# Designing a nanobody against a TusA family sulfurtransferase

The target is a small sulfurtransferase of the TusA family, from Pseudomonadota.

Target sequence: MHILDLSGMMCPIPVLKTKKFLAPLISGEKVTIITTDPDSLQDLKDFCHKTGNYLESQTRSSDKIITIIVRR

The binder is a 120-residue nanobody. Its residues are numbered sequentially along the chain, not by an antibody scheme.

Starting nanobody: QVQLQESGGGLVQAGGSLRLSCAASGSSIIFDVMGWYRQAPGKQRELVAHSFIEGFTKYADSVKGRFTISRDNAKNTVYLQMNSLKPEDTAVYYCNAIWLPGLDEIDDYWGQGTQVTVSS

Modelled complex:
Amino acid sequence: MHILDLSGMMCPIPVLKTKKFLAPLISGEKVTIITTDPDSLQDLKDFCHKTGNYLESQTRSSDKIITIIVRR
Amino acid sequence: QVQLQESGGGLVQAGGSLRLSCAASGSSIIFDVMGWYRQAPGKQRELVAHSFIEGFTKYADSVKGRFTISRDNAKNTVYLQMNSLKPEDTAVYYCNAIWLPGLDEIDDYWGQGTQVTVSS
């Protein structure tokens, strides 16, 4: 289980750091990504769609967005 | 040294069009993101559009359907086509480019800005 805390970072940084973090992972590894920028919900969804990484879930809680991605 | 140079700003009547260009020099890096921000007098700088190297784009709600961002990686240049311009689009427009060499490092570059003025 990998956790990437990107709280306080604003568009486009969450997507860029997520991309860099996922690159060395092997297929099937999961990453939990924590963000606070509201734009990151859609940005991470678009990223997964474009790159083929599996978007397992997104949950909004208070000012945080929790996104779980499975490395393709 | 990476330098960003905007061009294409100016004065235009409402309903008109402008095309902004921003060329990056001093590096052959293809940036992870290139984009445009704008700042009107008395307001905070706001995102207009981003173009990600993966091929997707993001727009501010206020410009969707009117503005189109595109890139030419061979020329290390990003463009903003602005159609159906409104007086509310009046601002200084800034080019931005971002490169992440590694997870812990962000290289963030800005142009000097170009004025866009839309008259009624």

The site is a mostly helical face of the target. A nonpolar patch (P12, I13, V15, L16) lies beside the lysines K17, K19 and K20, while a second stretch presents D39, D43, D46, F47, K50 and T51. Every structure and outcome here comes from computation, and none has been measured.

Each round mutates the working design, meaning the best one so far. Mutations are always in the nanobody.

## Round 1: V33W

V33, in CDR1, rests against the target's P12 and L16. In what direction, if any, does V33W move predicted binding?

It stays about level, so the starting design remains the working design. W33 touches the same two residues, while the binder's H50 loses the target's C11 and P12, and its K58 loses C11. The larger ring seems to add little and to crowd its neighbours.

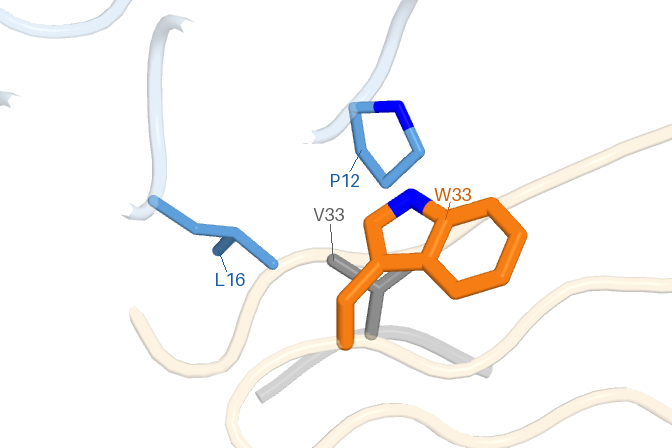
V33W beside the target's P12 and L16, with the old side chain gray, the new one orange and target residues blue. The close-ups each come from a single predicted structure, whose polar contacts are dashed; the description keeps to bonds found in a majority of the models.

## Round 2: F56D

F56, in CDR2, lies against the target's D46, F47 and K50. What does F56D do to predicted affinity?

It lowers it, and F56 stays. Of those three, D56 reaches only K50, and the binder's D32 switches its salt bridge from the target's K19 to K20. Aspartate probably cannot replace the ring's broad nonpolar surface, and it may be repelled by D46.

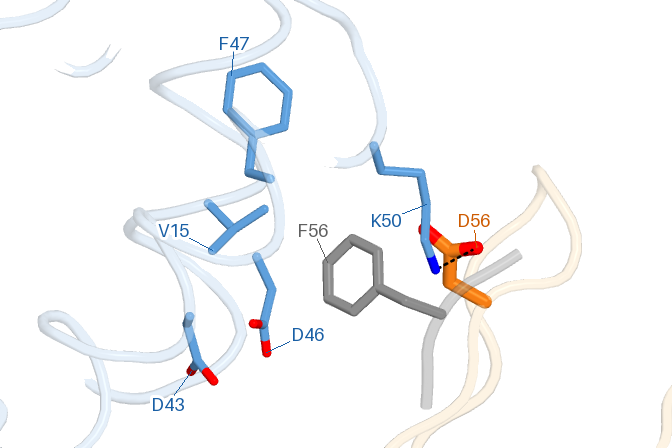
F56D with the target's V15, D43, D46, F47 and K50.

## Round 3: G102T

G102, in CDR3, only grazes the target's K20. Might the G102T variant be expected to bind more poorly?

No, it should bind better, and it becomes the working design. T102 also just grazes K20, so the contacts do not explain the gain. Threonine is less flexible than glycine and may steady the loop.

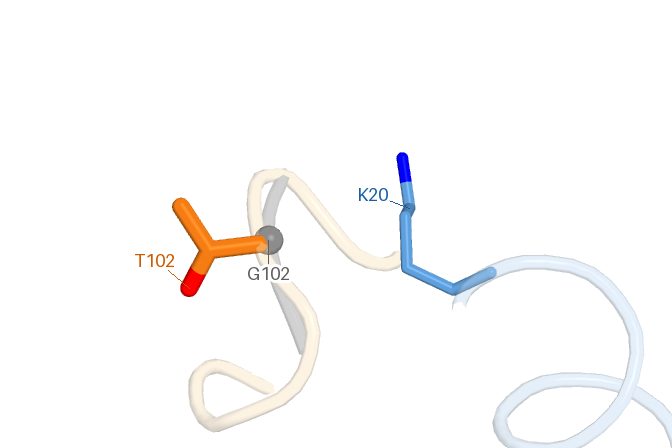
G102T near the target's K20.

## Round 4: V33W

V33W returns, now alongside T102, again replacing a valine that touches the target's P12 and L16. Is the variant predicted to be a stronger binder than the working design, or a weaker one?

A weaker one, so V33 stays. As before, W33 finds no new partner, H50 loses the target's C11 and P12, and K58 loses C11. The contacts do not show why the outcome differs this time, but neither round favors the extra bulk.

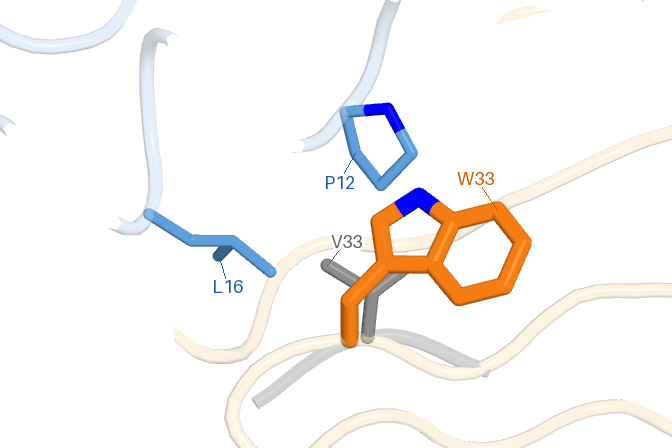
V33W with the target's P12 and L16.

## Round 5: G55Y

G55, in CDR2, makes only glancing contact with the target's K50. Is it true that the G55Y variant and the working design are predicted to bind about equally?

No, the variant is predicted to bind worse and is dropped. Y55 settles against the target's F47 and K50, but the binder's F56 loses F47, K58 stops packing against D39, and the salt bridge from D32 to K19 breaks. The tyrosine appears to gain its contacts at the expense of established ones.

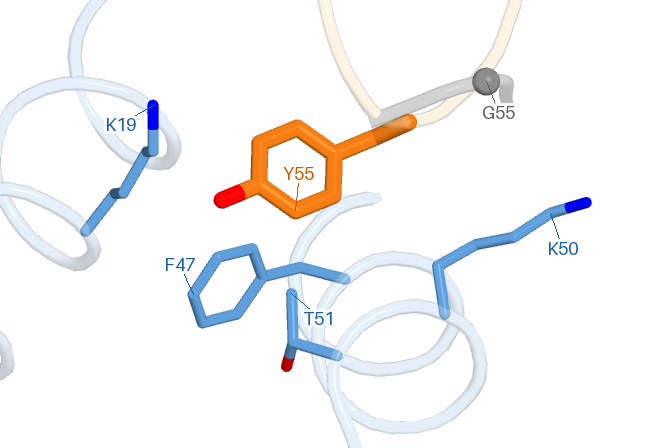
G55Y with the target's K19, F47, K50 and T51.

## Round 6: D32V

D32, in CDR1, touches the target's L16 and forms a salt bridge with K19. Which way, if at all, does D32V shift predicted binding?

Sharply downward, and D32 is kept. The variant has no reliably modelled pose, so its contacts cannot be read. Valine cannot form a salt bridge, and losing an acid beside the target's lysines is a plausible cause.

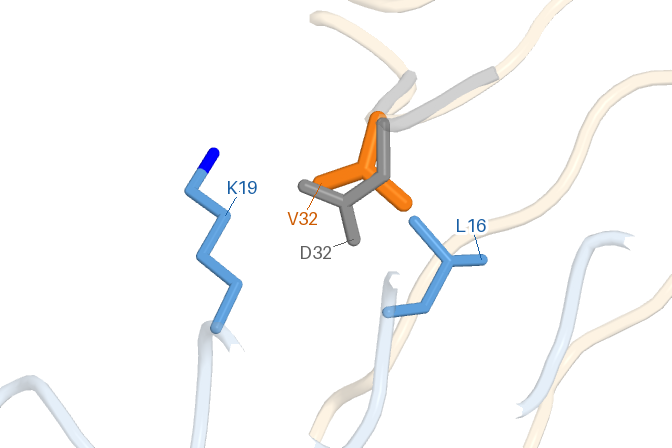
D32V with the target's L16 and K19.

## Round 7: K58F

K58, in CDR2, touches the target's C11 and both packs and forms salt bridges with D39 and D43. How does K58F affect predicted affinity?

It lowers it greatly, so K58 stays. F58 merely brushes the target's D43, D46 and K50, and the binder's F56 comes away from F47 and K50. An uncharged ring has little to offer two aspartates, and without those bridges CDR2 seems to slip.

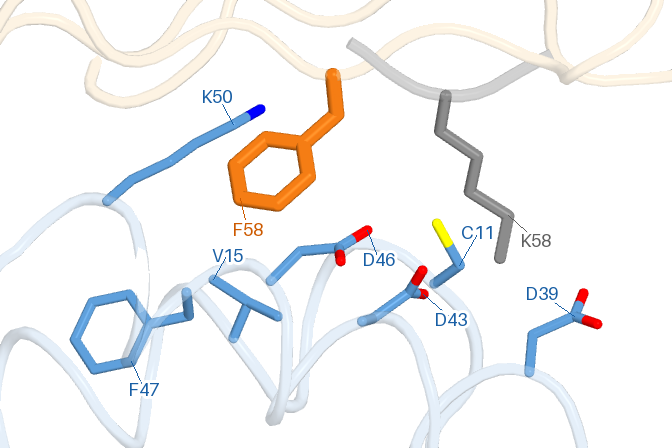
K58F with the target's C11, V15, D39, D43, D46, F47 and K50.

## Round 8: I106H

I106, in CDR3, sits against the target's I13 and K17. Should we expect the I106H variant to bind more poorly?

Yes, poorer binding is expected, and I106 remains. H106 keeps I13 but loses K17. A polar ring is probably a worse match than isoleucine for this edge of the nonpolar patch.

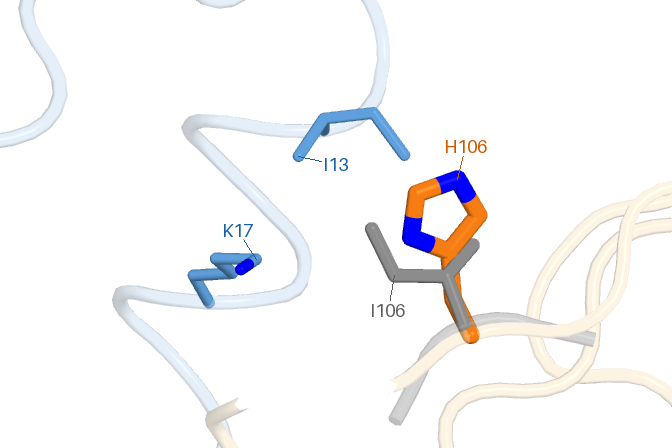
I106H with the target's I13 and K17.

## Round 9: L103Y

L103, in CDR3, lies against the target's K17, K20 and F21 and makes a backbone hydrogen bond to K17. Which better describes the L103Y variant in the predictions, stronger than the working design or weaker?

Stronger, and Y103 joins T102 in the working design. It keeps all of the leucine's contacts and also reaches L4, on a strand of the target. The longer, flat side chain likely covers more nonpolar surface without displacing anything.

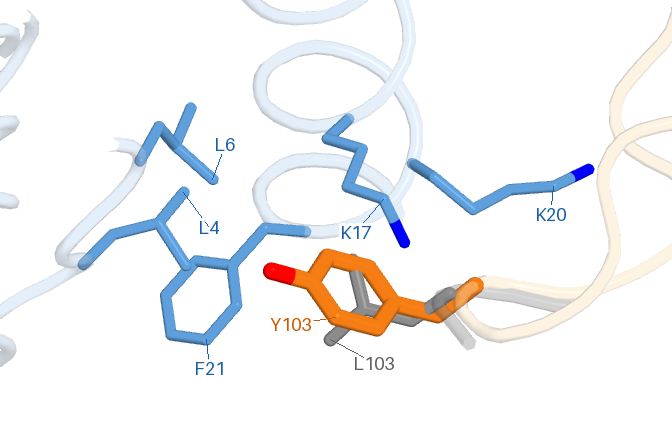
L103Y with the target's L4, L6, K17, K20 and F21.

## Round 10: F52L

F52, in CDR2, covers the target's P12, V15 and L16. Would it be fair to say that F52L leaves predicted binding about the same?

No, it is far worse, and the mutation is discarded. L52 holds only L16. The binder's H50 also loses the target's C11, and its E54 loses F47 and T51. Leucine is nonpolar too, but it seems too small to span the patch and support the loop around it.

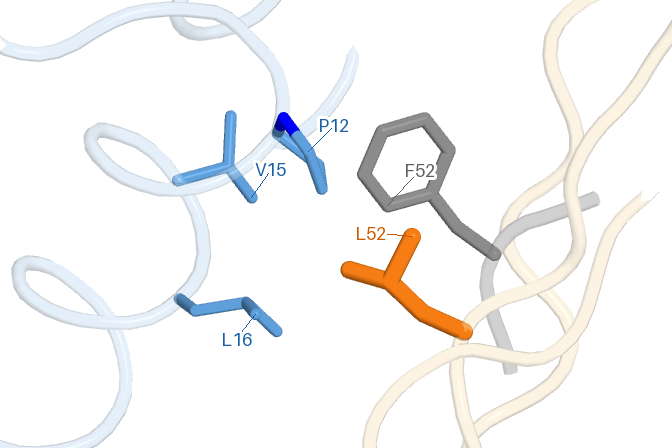
F52L with the target's P12, V15 and L16.

## Round 11: E54K

In the working design, E54 of CDR2 lies along the target's K19, F47 and T51 and forms a salt bridge with K19. In what direction, if any, does E54K take predicted binding?

Steeply downward, so E54 stays. K54 makes no lasting contact with the target, and the binder's F56 loses F47. The reversed charge is probably repelled by K19, which would cost both the bridge and the packing.

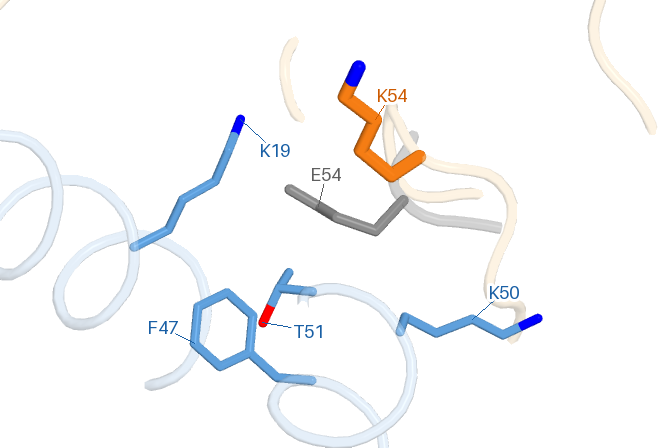
E54K with the target's K19, F47, K50 and T51.

## Round 12: E54D

E54D shortens the same glutamate, which touches the target's K19, F47 and T51, by one carbon. What does this do to predicted affinity?

It lowers it greatly, and E54 is again retained. D54 still forms a salt bridge with K19 but no longer packs against any of the three. The binder's D32 trades K19 for K20, H50 loses C11, and K58 stops packing against D39. Charge alone is apparently not enough, and the shorter acid may reach K19 only by pulling the binder out of position.

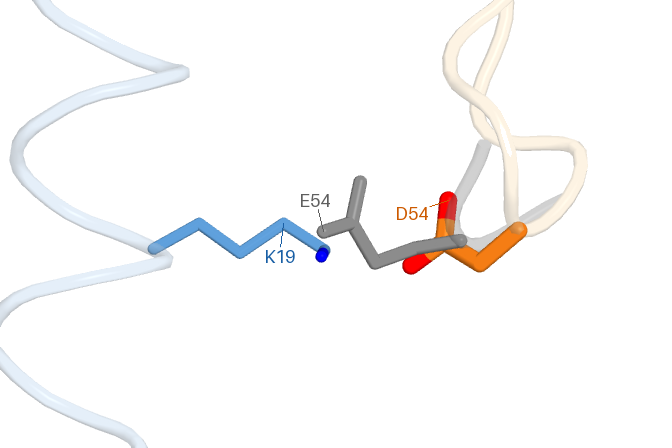
E54D and the target's K19, with the old binder laid onto the new pose.

## Round 13: K58W

K58 now packs against the target's C11 and D39, with salt bridges to D39 and D43. Might the K58W variant be expected to bind less well?

Yes, weaker binding is predicted, so K58 stays. W58 leans on D39, but both bridges and the C11 contact are gone, and the binder's E54 loses T51. The drop is smaller than with phenylalanine, perhaps because some packing survives, yet both rings suggest that positive charge matters here.

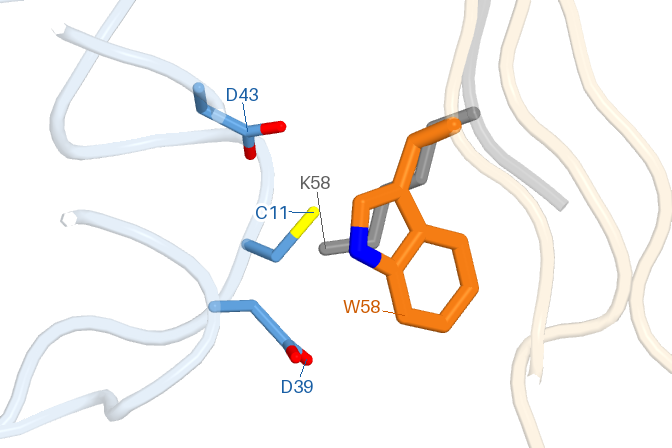
K58W with the target's C11, D39 and D43.

## Round 14: K58R+P101A

K58 touches the target's C11 and bridges to D39 and D43, while P101, in CDR3, only skims K20. Is the K58R+P101A variant predicted to be stronger or weaker than the working design?

Neither. It comes out about equal, and the working design is unchanged. R58 reproduces the lysine's contacts, including both bridges, and A101 still skims K20. The binder's F56 gains D43, while F52 loses L16 and Y103 loses F21. The result fits a need for positive charge at position 58, although the two mutations could be offsetting each other.

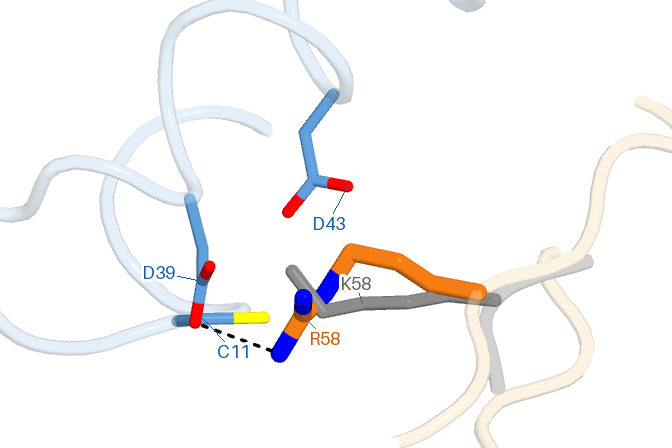
K58R with the target's C11, D39 and D43.

## Round 15: E54A

E54A trims to a methyl group the glutamate that bridges to the target's K19 and touches F47 and T51. Is it true that the variant and the working design should bind about equally?

No, the variant is predicted to bind worse, and E54 stays. A54 only brushes the target's F47, K50 and T51, and the binder's D32 loses its own bridge to K19. Alanine costs less than lysine or aspartate, perhaps because it neither repels K19 nor tugs the loop toward it. Together, the three substitutions suggest that both glutamate's charge and its reach matter.

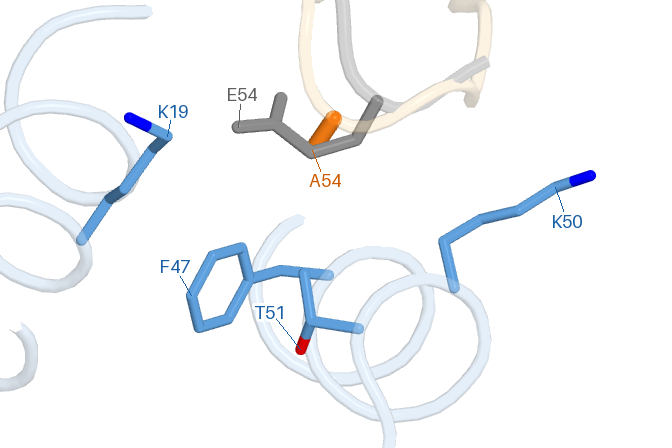
E54A with the target's K19, F47, K50 and T51.

## Round 16: F52Y+T57S

In CDR2, F52 covers the target's P12, V15 and L16, and T57 makes slight contact with D46. Which way, if at all, does F52Y+T57S move predicted binding?

Upward, and both mutations enter the working design. Y52 covers the same three residues, while S57 has no persistent contact with the target. Keeping an aromatic ring seems to preserve the packing that leucine lost. The contacts do not explain the gain, however, and neither mutation can be credited alone.

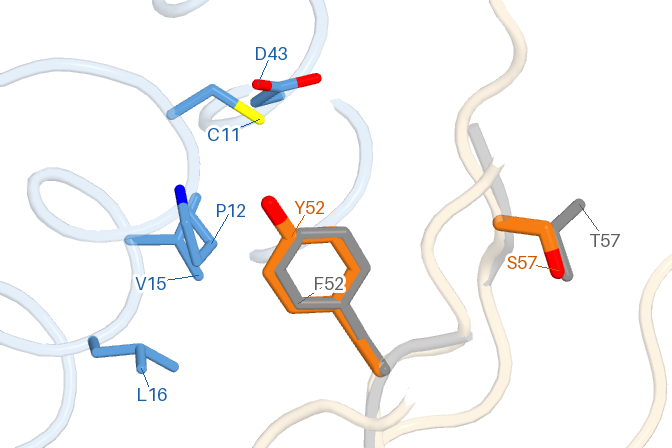
F52Y+T57S with the target's C11, P12, V15, L16 and D43.

## The resulting design

The best design overall carries F52Y+T57S+G102T+L103Y. It is predicted to bind far better than the starting nanobody, and its interface is modelled with confidence.

Final nanobody: QVQLQESGGGLVQAGGSLRLSCAASGSSIIFDVMGWYRQAPGKQRELVAHSYIEGFSKYADSVKGRFTISRDNAKNTVYLQMNSLKPEDTAVYYCNAIWLPTYDEIDDYWGQGTQVTVSS

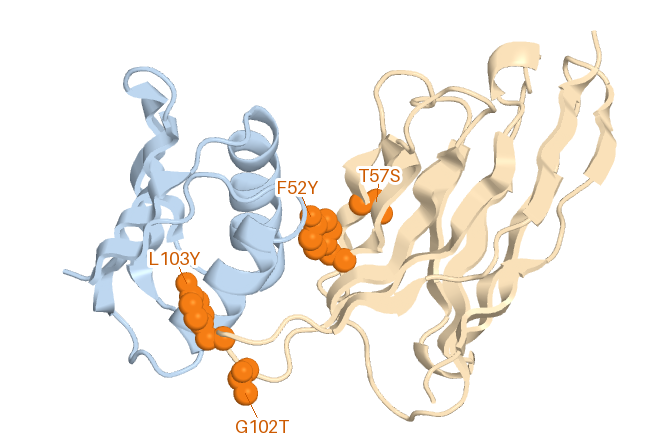
The whole final complex, with the target pale blue, the binder pale orange and the side chains that differ from the start as orange spheres.

## What this target wants from a binder

The predictions favor close-fitting cover for the target's nonpolar patch. That means an aromatic ring at binder position 52, a compact valine at 33 and isoleucine at 106, against the target's I13. The binder's H50, I98 and L100 complete this cover, though they are never varied. On the flanks, F56 suits the target's F47 and K50, and Y103 reaches across K17, K20 and F21 to L4. Threonine is preferred to glycine at 102, and S57 is supported only together with Y52.

They also favor matched charges around the patch: the binder's D32 and E54 facing the target's K19, and a long positive side chain at 58 facing D39 and D43.

The changes they disfavor are removing those charges, shortening or reversing the acid at 54, replacing the ring at 52 with leucine, and putting aspartate at 56 or histidine at 106. Large rings at 33 and 55 are also best avoided, since added bulk appears to pay only where it reaches new surface and leaves existing contacts intact.